Designing an antibody against an arginine-rich surface

Arginine asks a lot of a binding partner: its positive tip needs acids or other hydrogen-bond acceptors, while its flat face and long stem invite packing. The site considered here, on a pentapeptide repeat-containing protein from Paenibacillaceae, was crowded with arginines, with leucines and isoleucines among them.

Target sequence: MARLTLFDGRNFQDRRLQIRRRGLAIRNMSAIRFDNDLSSFRLRRGNAANATLVLFSQANYQGSFRVFRGNTAIANLSNFNFNNRTSSLIFILRNLTDAQIRNIQSNARAPRGIAEIRR

Starting antibody Fv: VH: QVQLVQSGAEVKKPGASVKVSCKASGYTFTDYEMHWVRQAPGQGLEWVGWIDPEDDETFYAQKFRGRVTMTRDTSISTAYMELSRLRSDDTAVYYCARDVESDNGFDSVLDPWGRGTLVTVSS VL: QAVLTQPPSVSGAPGQRVTISCTGSSSLINDLVDVHWYQQLPGTAPKLLIYENNKRASGVPDRFSGSKSGTSASLAITGLQAEDEADYYCQSYEIFSSRVVFGGGTQLTVL

Co-folded model of the target and the binder:
């Protein structure tokens, strides 16, 4: 199954939260008590052709971002200069180009077809 | 039609282990997580954990961590739950239940359930 | 650890309306997760009854309905029938601990 598993510790340790197959947009990670806490993650596309995770350094899809595509396991986000820096995210079962991500930032609107946690 | 067929009742002594099976049919076994839920006699439902049969990932309720192991054999569409160091308060019916899709990204909806496997732990 | 609370028992006469409450802390019942309900007839496995707060599972009569408001959810049964005599469980998900949580269950007696 497609899944994103978030961890607040390095090496897939400590508090974990799973986001399942349809994806999710989280406008503010504080809504799930994960703001500036994300240290590692596992991204699985399962049977989906694509999976995209975008981490944003500010709420509402703002600030700098990092993009991960397909099956990805990141044991330490410090290797991407993003440890404990995520304040919003998008997990979606399709490809997002950098131009599309910048358009999301410009409009502050989540992609269609997935649920959004707004608060 | 989706079916979950569980192994038969077991009687065990304290300190032993038990392994319950759950054979799935009528759907693609690797497309859905399998949950285990137990019910002590006259008591409510207690969630034990889940397994993803696609990649063998598991997640256990804190109460059972260190005593429970969930596995599967995808060639025969069968999930297993093993509980070790049994004690008398582990006497319960153990159910498997399929996790079906829900609209939110992290919720669980359990449908269908197996008929349950009674595990009795007595001295 | 947070729990979902249901009344231990409720009763009603045939044809009447009964409700079963399910209450919890904001970590268990909130705007982010849904509440689901299961029916367990005597001597049988639980069966999905209501999912995603208010949606009926396949084959469930429309006299069963569900709702959620604030930190509370409710199952309502109208036109009560003898075959409705069962145990009823609510279920939610606690995001912060990634755990599935069941209510303690409610025994419905049809008088």
């Amino acid at each position: 199954m497609a899944r994103l598993t978030l961890f607040d510790g390095r090496n897939f340790q400590d508090r974990r939260l799973q986001i399942r197959r349809r994806g999710l947009a989280i406008r503010n990670m504080s809504a799930i008590r994960f703001d500036n806490d994300l240290s590692s993650f596992r991204l699985r596309r399962g049977n989906a052709a694509n999976a995209t995770l975008v981490l944003f350094s500010q709420a509402n899809y703002q600030g700098s971002f990092r993009v991960f595509r397909g099956n990805t396991a990141i044991a330490n986000l410090s290797n991407f200069n993003f440890n404990n820096r995520t304040s919003s995210l998008i997990f979606i079962l399709r490809n997002l180009t950098d131009a599309q991500i910048r358009n999301i930032q410009s409009n502050a609107r989540a992609p269609r077809g997935i649920a959004e946690i707004r608060r | 039609q989706v079916q979950l067929v569980q192994s038969g009742a077991e009687v065990k002594k304290p300190g032993a282990s038990v392994k319950v099976s759950c054979k799935a049919s009528g759907y693609t076994f690797t497309d859905y997580e399998m949950h285990w839920v137990r019910q002590a006699p006259g008591q409510g439902l207690e969630w034990v954990g889940w397994i993803d049969p696609e990649d063998d990932e598991t997640f256990y309720a804190q109460k059972f961590r260190g005593r429970v192991t969930m596995t599967r054999d995808t060639s025969i569409s069968t999930a297993y739950m093993e509980l070790s160091r049994l004690r008398s308060d582990d006497t319960a019916v153990y159910y498997c239940a399929r996790d079906v899709e829900s609209d939110n990204g992290f919720d669980s909806v359990l449908d269908p359930w197996g008929r349950g496997t009674l595990v009795t732990v007595s001295s | 650890q947070a729990v979902l609370t249901q009344p231990p028992s409720v009763s009603g006469a045939p044809g009447q309306r009964v409700t079963i409450s399910c209450t919890g802390s904001s970590s268990l019942i909130n705007d982010l997760v849904d509440v689901h309900w299961y029916q367990q007839l005597p001597g049988t496995a639980p069966k999905l009854l209501i999912y995603e707060n208010n949606k009926r599972a396949s084959g469930v009569p429309d006299r069963f309905s569900g709702s959620k408001s604030g930190t509370s959810a409710s199952l309502a049964i109208t036109g009560l029938q003898a075959e409705d005599e069962a145990d009823y469980y609510c279920q939610s998900y606690e995001i912060f601990s990634s755990r599935v949580v069941f209510g303690g269950g409610t025994q419905l007696t049809v008088l």

All structures and binding outcomes here were predicted by computation rather than measured. Numbering is sequential along each chain; antibody residues are marked heavy or light, and all others belong to the target. At each step, a script made changes to the best design so far, called the template.

Step 1. Heavy E57W ranked worse than the template. In CDR-H2, the glutamate had formed salt bridges with target R3 and R16 and a hydrogen bond to Q18. The variant could not be placed confidently, but a bulky, neutral ring probably served those arginines poorly.

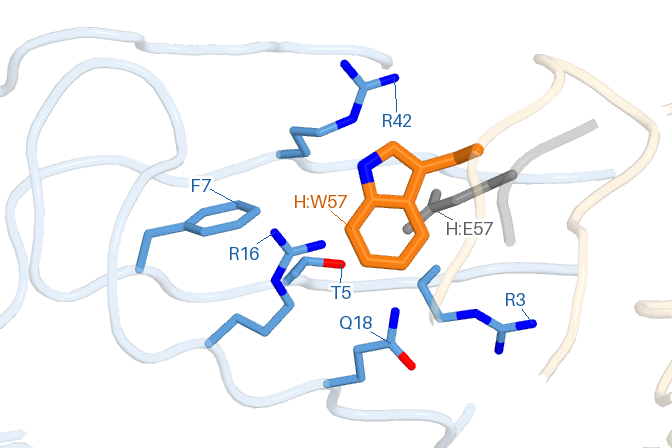
Heavy E57W near target R3, R16 and Q18, with the old side chain gray, the new one orange and target residues blue. Each close-up shows one of several predicted models, with close polar atoms joined by dashes; the description keeps to bonds found in a majority of the models.

Step 2. Heavy T30L was predicted to be neutral, and the template stood. This CDR-H1 threonine only grazed target M1, and leucine found no steady contact. Some packing appeared elsewhere, but the position itself seemed peripheral.

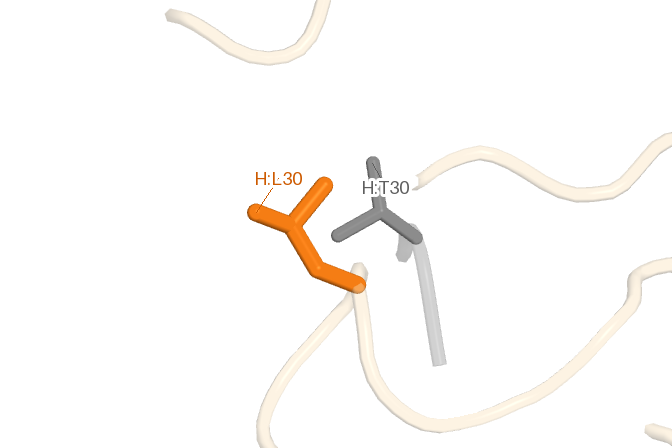
Heavy T30L, with no target residue near enough to draw.

Step 3. Heavy D52M, D55E and T58E, with light F96D, weakened predicted binding. Both CDR-H2 aspartates had paired with target R3, the threonine had brushed R16, and the CDR-L3 phenylalanine had rested against I32 and R33. No reliable pose emerged; losing either an acid or the ring could have been responsible.

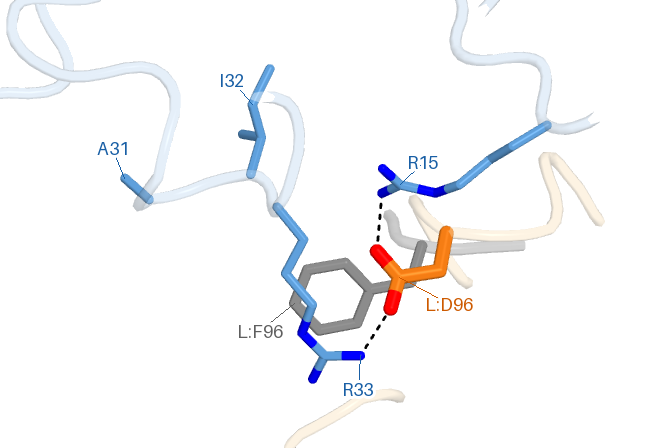
Light F96D near target R15, I32 and R33.

Step 4. Heavy E33W with heavy S102Q scored far below the template. The CDR-H1 glutamate had bridged target R3 and R20 and touched M1, while the CDR-H3 serine had bonded to R22 through its backbone. Tryptophan may have crowded the site, but the pose was uncertain and neither change was tested alone.

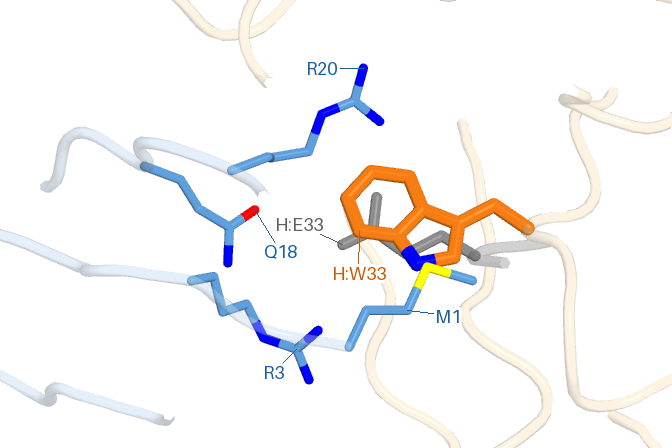
Heavy E33W among target M1, R3, Q18 and R20.

Step 5. Heavy E54V was predicted to be deleterious. The CDR-H2 glutamate had hydrogen-bonded to the backbone of target M1. A branched, nonpolar side chain may have suited this loop poorly, though there was no trustworthy pose to confirm it.

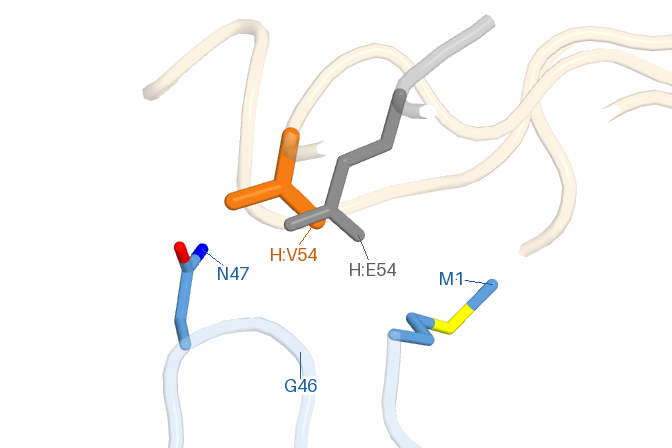
Heavy E54V beside target M1, G46 and N47.

Step 6. Heavy E33Y ranked level with the template and was not kept. In place of salt bridges to target R3 and R20, tyrosine hydrogen-bonded to R3 and lay against R20 and M1. These contacts apparently offset the missing charge and some losses elsewhere.

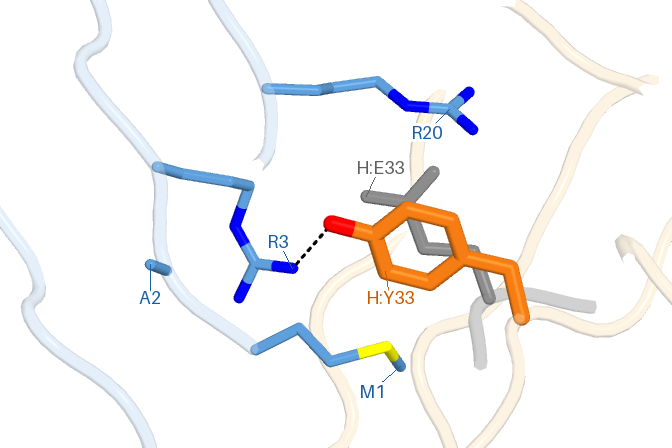
Heavy E33Y with target M1, R3 and R20.

Step 7. With heavy D52E and D107P, predicted binding was much weaker. Heavy D52 had paired with target R3, and the backbone of heavy D107, in CDR-H3, had bonded to R20. No dependable pose resulted. The longer acid may have fitted badly, or proline, which lacks a backbone NH, may have distorted the loop.

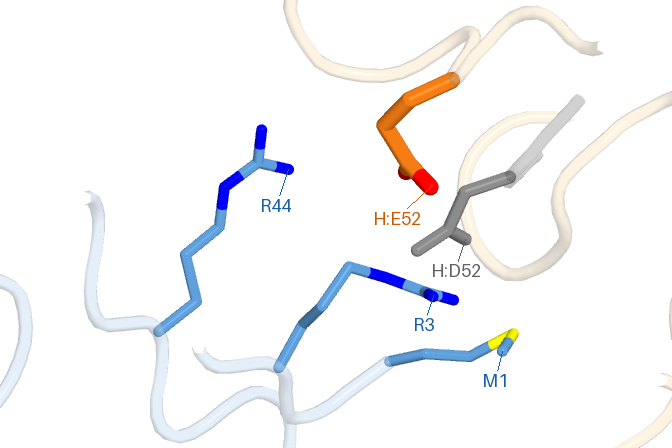
Heavy D52E near target M1, R3 and R44.

Step 8. Heavy E57R ranked far worse. It put a positive charge where glutamate had paired with target R3 and R16. Although the pose was unresolved, repulsion would explain why reversing the charge cost more than removing it in step 1.

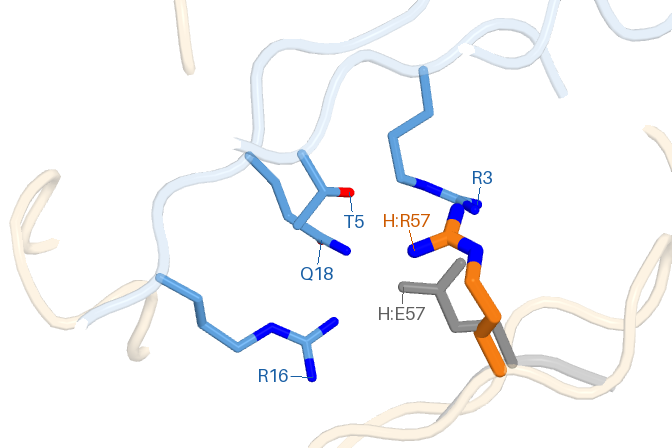
Heavy E57R laid onto the template's pose, near target R3, R16 and Q18.

Step 9. Heavy W50Y, E54T and E101Y, with light F96E, scored below the template. The changes altered the rings against target R3 and I32 and removed the acids that had bonded to M1 and R22. Without a convincing pose or separate tests, the cost could not be assigned.

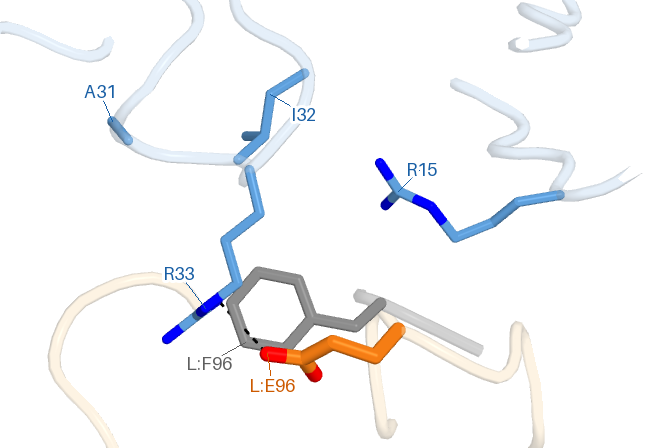
Light F96E beside target R15, I32 and R33.

Step 10. Heavy G105P with light I95L ranked better and became the template. In CDR-H3, proline kept glycine's backbone hydrogen bond with target R20 and added packing against L24. The CDR-L3 leucine held L17 but gave up I32, which light L32 picked up, while heavy-chain contacts with Q18 were lost. Proline may have stiffened the loop usefully, though its effect was not isolated.

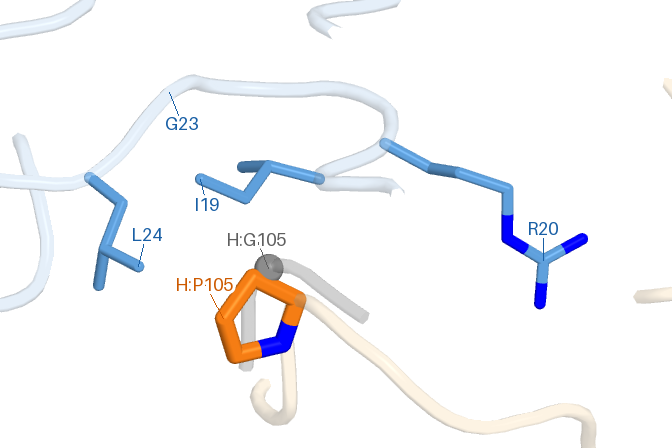
Heavy G105P with target I19, R20 and L24.

Step 11. Heavy F59E left predicted binding about the same and was set aside. This CDR-H2 position exchanged packing against target R16 for a salt bridge, while light S98 lost its hydrogen bond to that arginine. Ring and acid seemed comparable partners here.

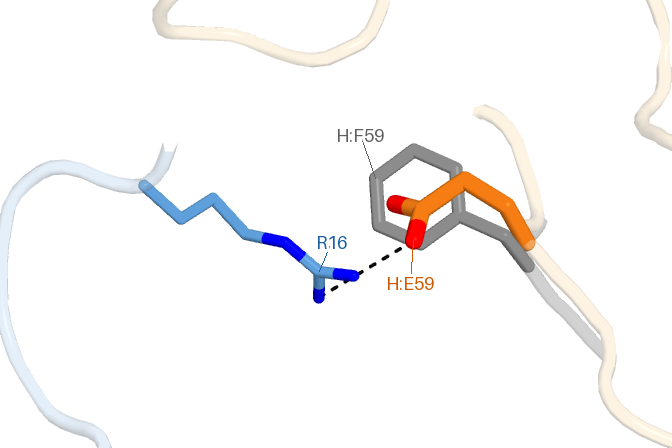
Heavy F59E beside target R16.

Step 12. Heavy D31M and D99Y, with light L32Y and S98D, scored level with the template, which stayed. Light D98 formed salt bridges with target R16 and R20, and light Y32 engaged A31. However, heavy Y99 traded salt bridges to R20 and R21 for packing, and heavy D107 and S108 lost their bonds to R20. Heavy M31 remained marginal. Gains and losses plausibly cancelled.

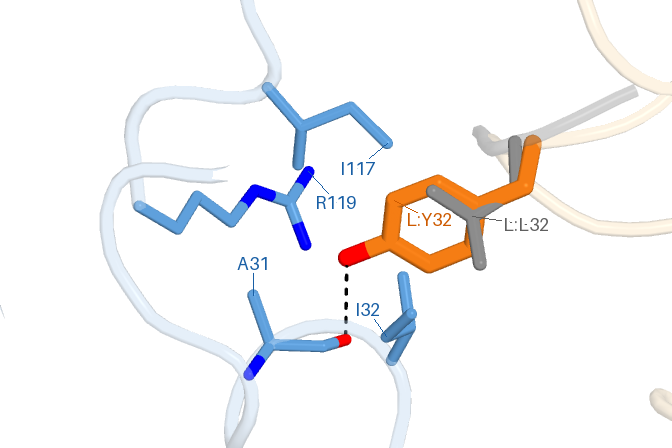
Light L32Y near target A31, I32 and I117.

Step 13. Heavy P105E with heavy F106G was predicted to be strongly deleterious. The phenylalanine had nestled among target L17, I19, L24 and I117, with the proline also against L24. The variant had no reliable pose, consistent with losing a hydrophobic anchor and loosening CDR-H3 at once.

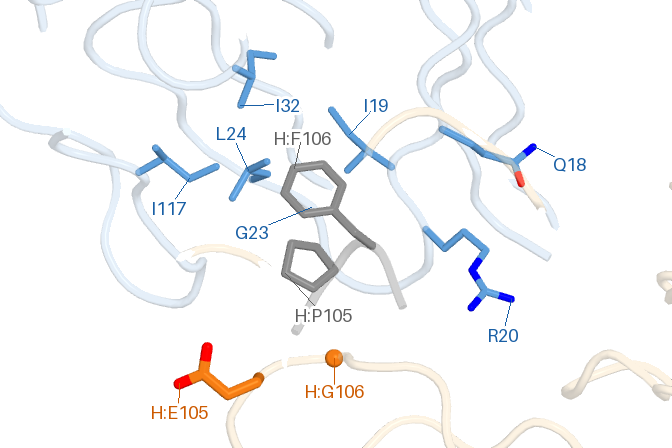
Heavy P105E and F106G laid onto the template's pose, near target I19, L24 and I117.

Step 14. Light F96Y strengthened predicted binding and was carried forward. In the template, phenylalanine had contacted target R15, L17 and F34. Tyrosine kept these, reached I32 and R33, and hydrogen-bonded to the backbone of I32, while its own backbone paired with that of R16. The benefit probably came from adding a hydroxyl without sacrificing the ring.

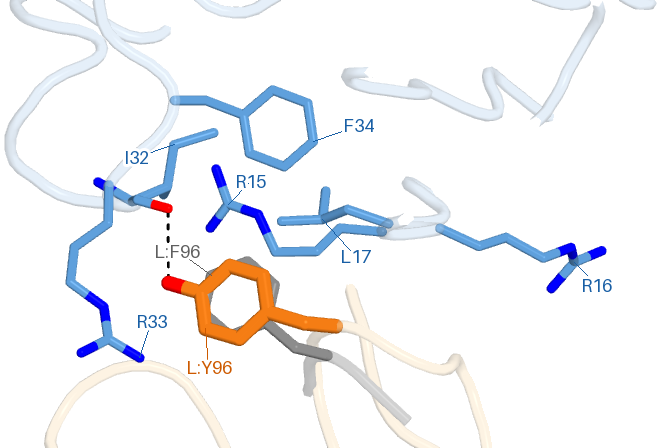
Light F96Y among target R15, R16, L17, I32 and F34.

Step 15. Heavy E54N, with light D31E, Y93I and S97R, scored above the template and replaced it. Light R97 gained a backbone-to-backbone hydrogen bond with target R16, whereas light E31 and I93 made little or no contact. Heavy N54 gave up bonds to M1 and N47, but heavy D31 took up N47, and heavy D99 and V100 engaged R21. No single change could be credited.

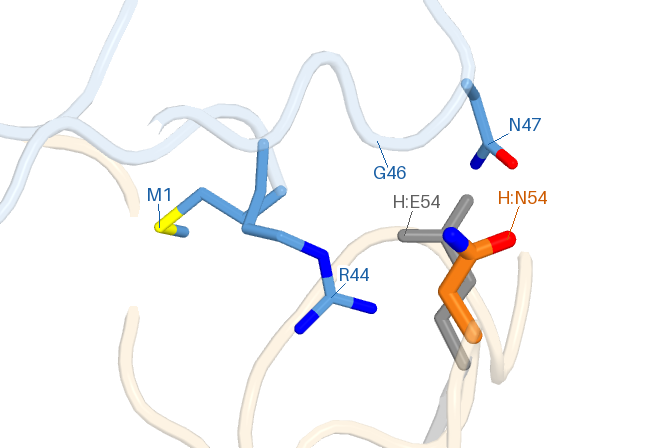
Heavy E54N near target M1, G46 and N47.

Step 16. Heavy N54L, D99Q and P105D, with light S98E, ranked worse. The new acids paired with target R21 and R20, and the leucine touched G46. Yet heavy Q99 lacked the old salt bridges to those arginines, and heavy V100 and S108 lost hydrogen bonds to them. The new pairings apparently did not repay the disrupted network or the lost proline.

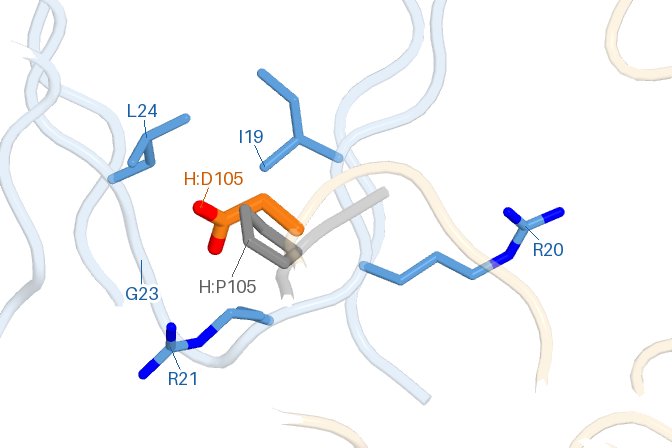
Heavy P105D with target I19, R20, R21 and L24.

Step 17. Predicted binding was weaker with heavy W50E. The CDR-H2 tryptophan had lain against target R3, whereas glutamate scarcely reached Q18 and R20, and heavy E57 lost a salt bridge to R44. Already surrounded by acids, R3 probably gained more from an aromatic face.

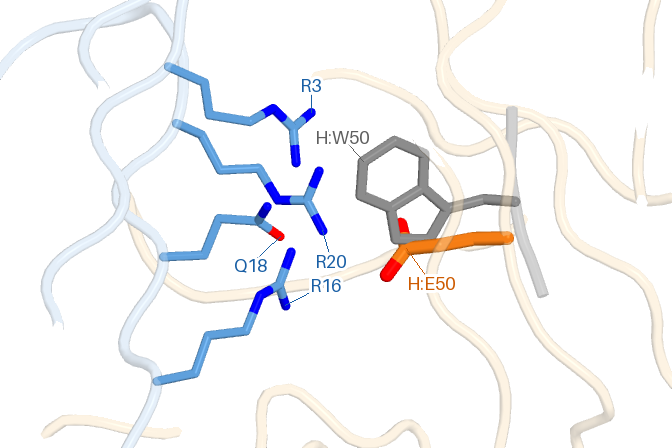
Heavy W50E near target R3, Q18 and R20.

The best design combined heavy E54N and G105P with light D31E, Y93I, I95L, F96Y and S97R. It ranked far better than the start, with a confidently predicted interface.

Final sequence: VH: QVQLVQSGAEVKKPGASVKVSCKASGYTFTDYEMHWVRQAPGQGLEWVGWIDPNDDETFYAQKFRGRVTMTRDTSISTAYMELSRLRSDDTAVYYCARDVESDNPFDSVLDPWGRGTLVTVSS VL: QAVLTQPPSVSGAPGQRVTISCTGSSSLINELVDVHWYQQLPGTAPKLLIYENNKRASGVPDRFSGSKSGTSASLAITGLQAEDEADYYCQSIELYRSRVVFGGGTQLTVL

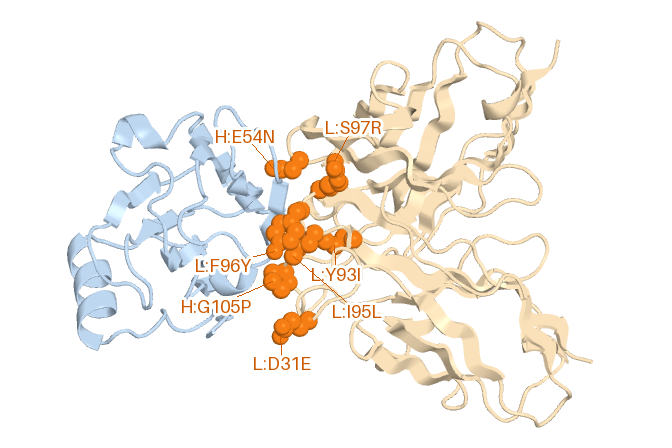
The final complex, with the target pale blue, the antibody pale orange and changed side chains as orange spheres.

Overall, the predictions favored well-placed acids supported by aromatic packing. Heavy E33, D52, D55 and E57 surrounded target R3, with heavy W50 lying against it, while heavy D99 and E101 met R20, R21 and R22. Single changes most clearly supported the acid at heavy 57 and the ring at heavy 50. Heavy 33 tolerated tyrosine, and heavy 59 took either ring or acid.

For the target's hydrophobic residues, the predictions favored tyrosine at light 96 and, on evidence from combined changes, proline and phenylalanine at heavy 105 and 106, alongside backbone hydrogen bonds to R16 and R20. They argued against a positive charge or bulky ring at heavy 57, valine at heavy 54, stripping the CDR-H3 anchor, and assuming that any added acid would help on an arginine-rich surface.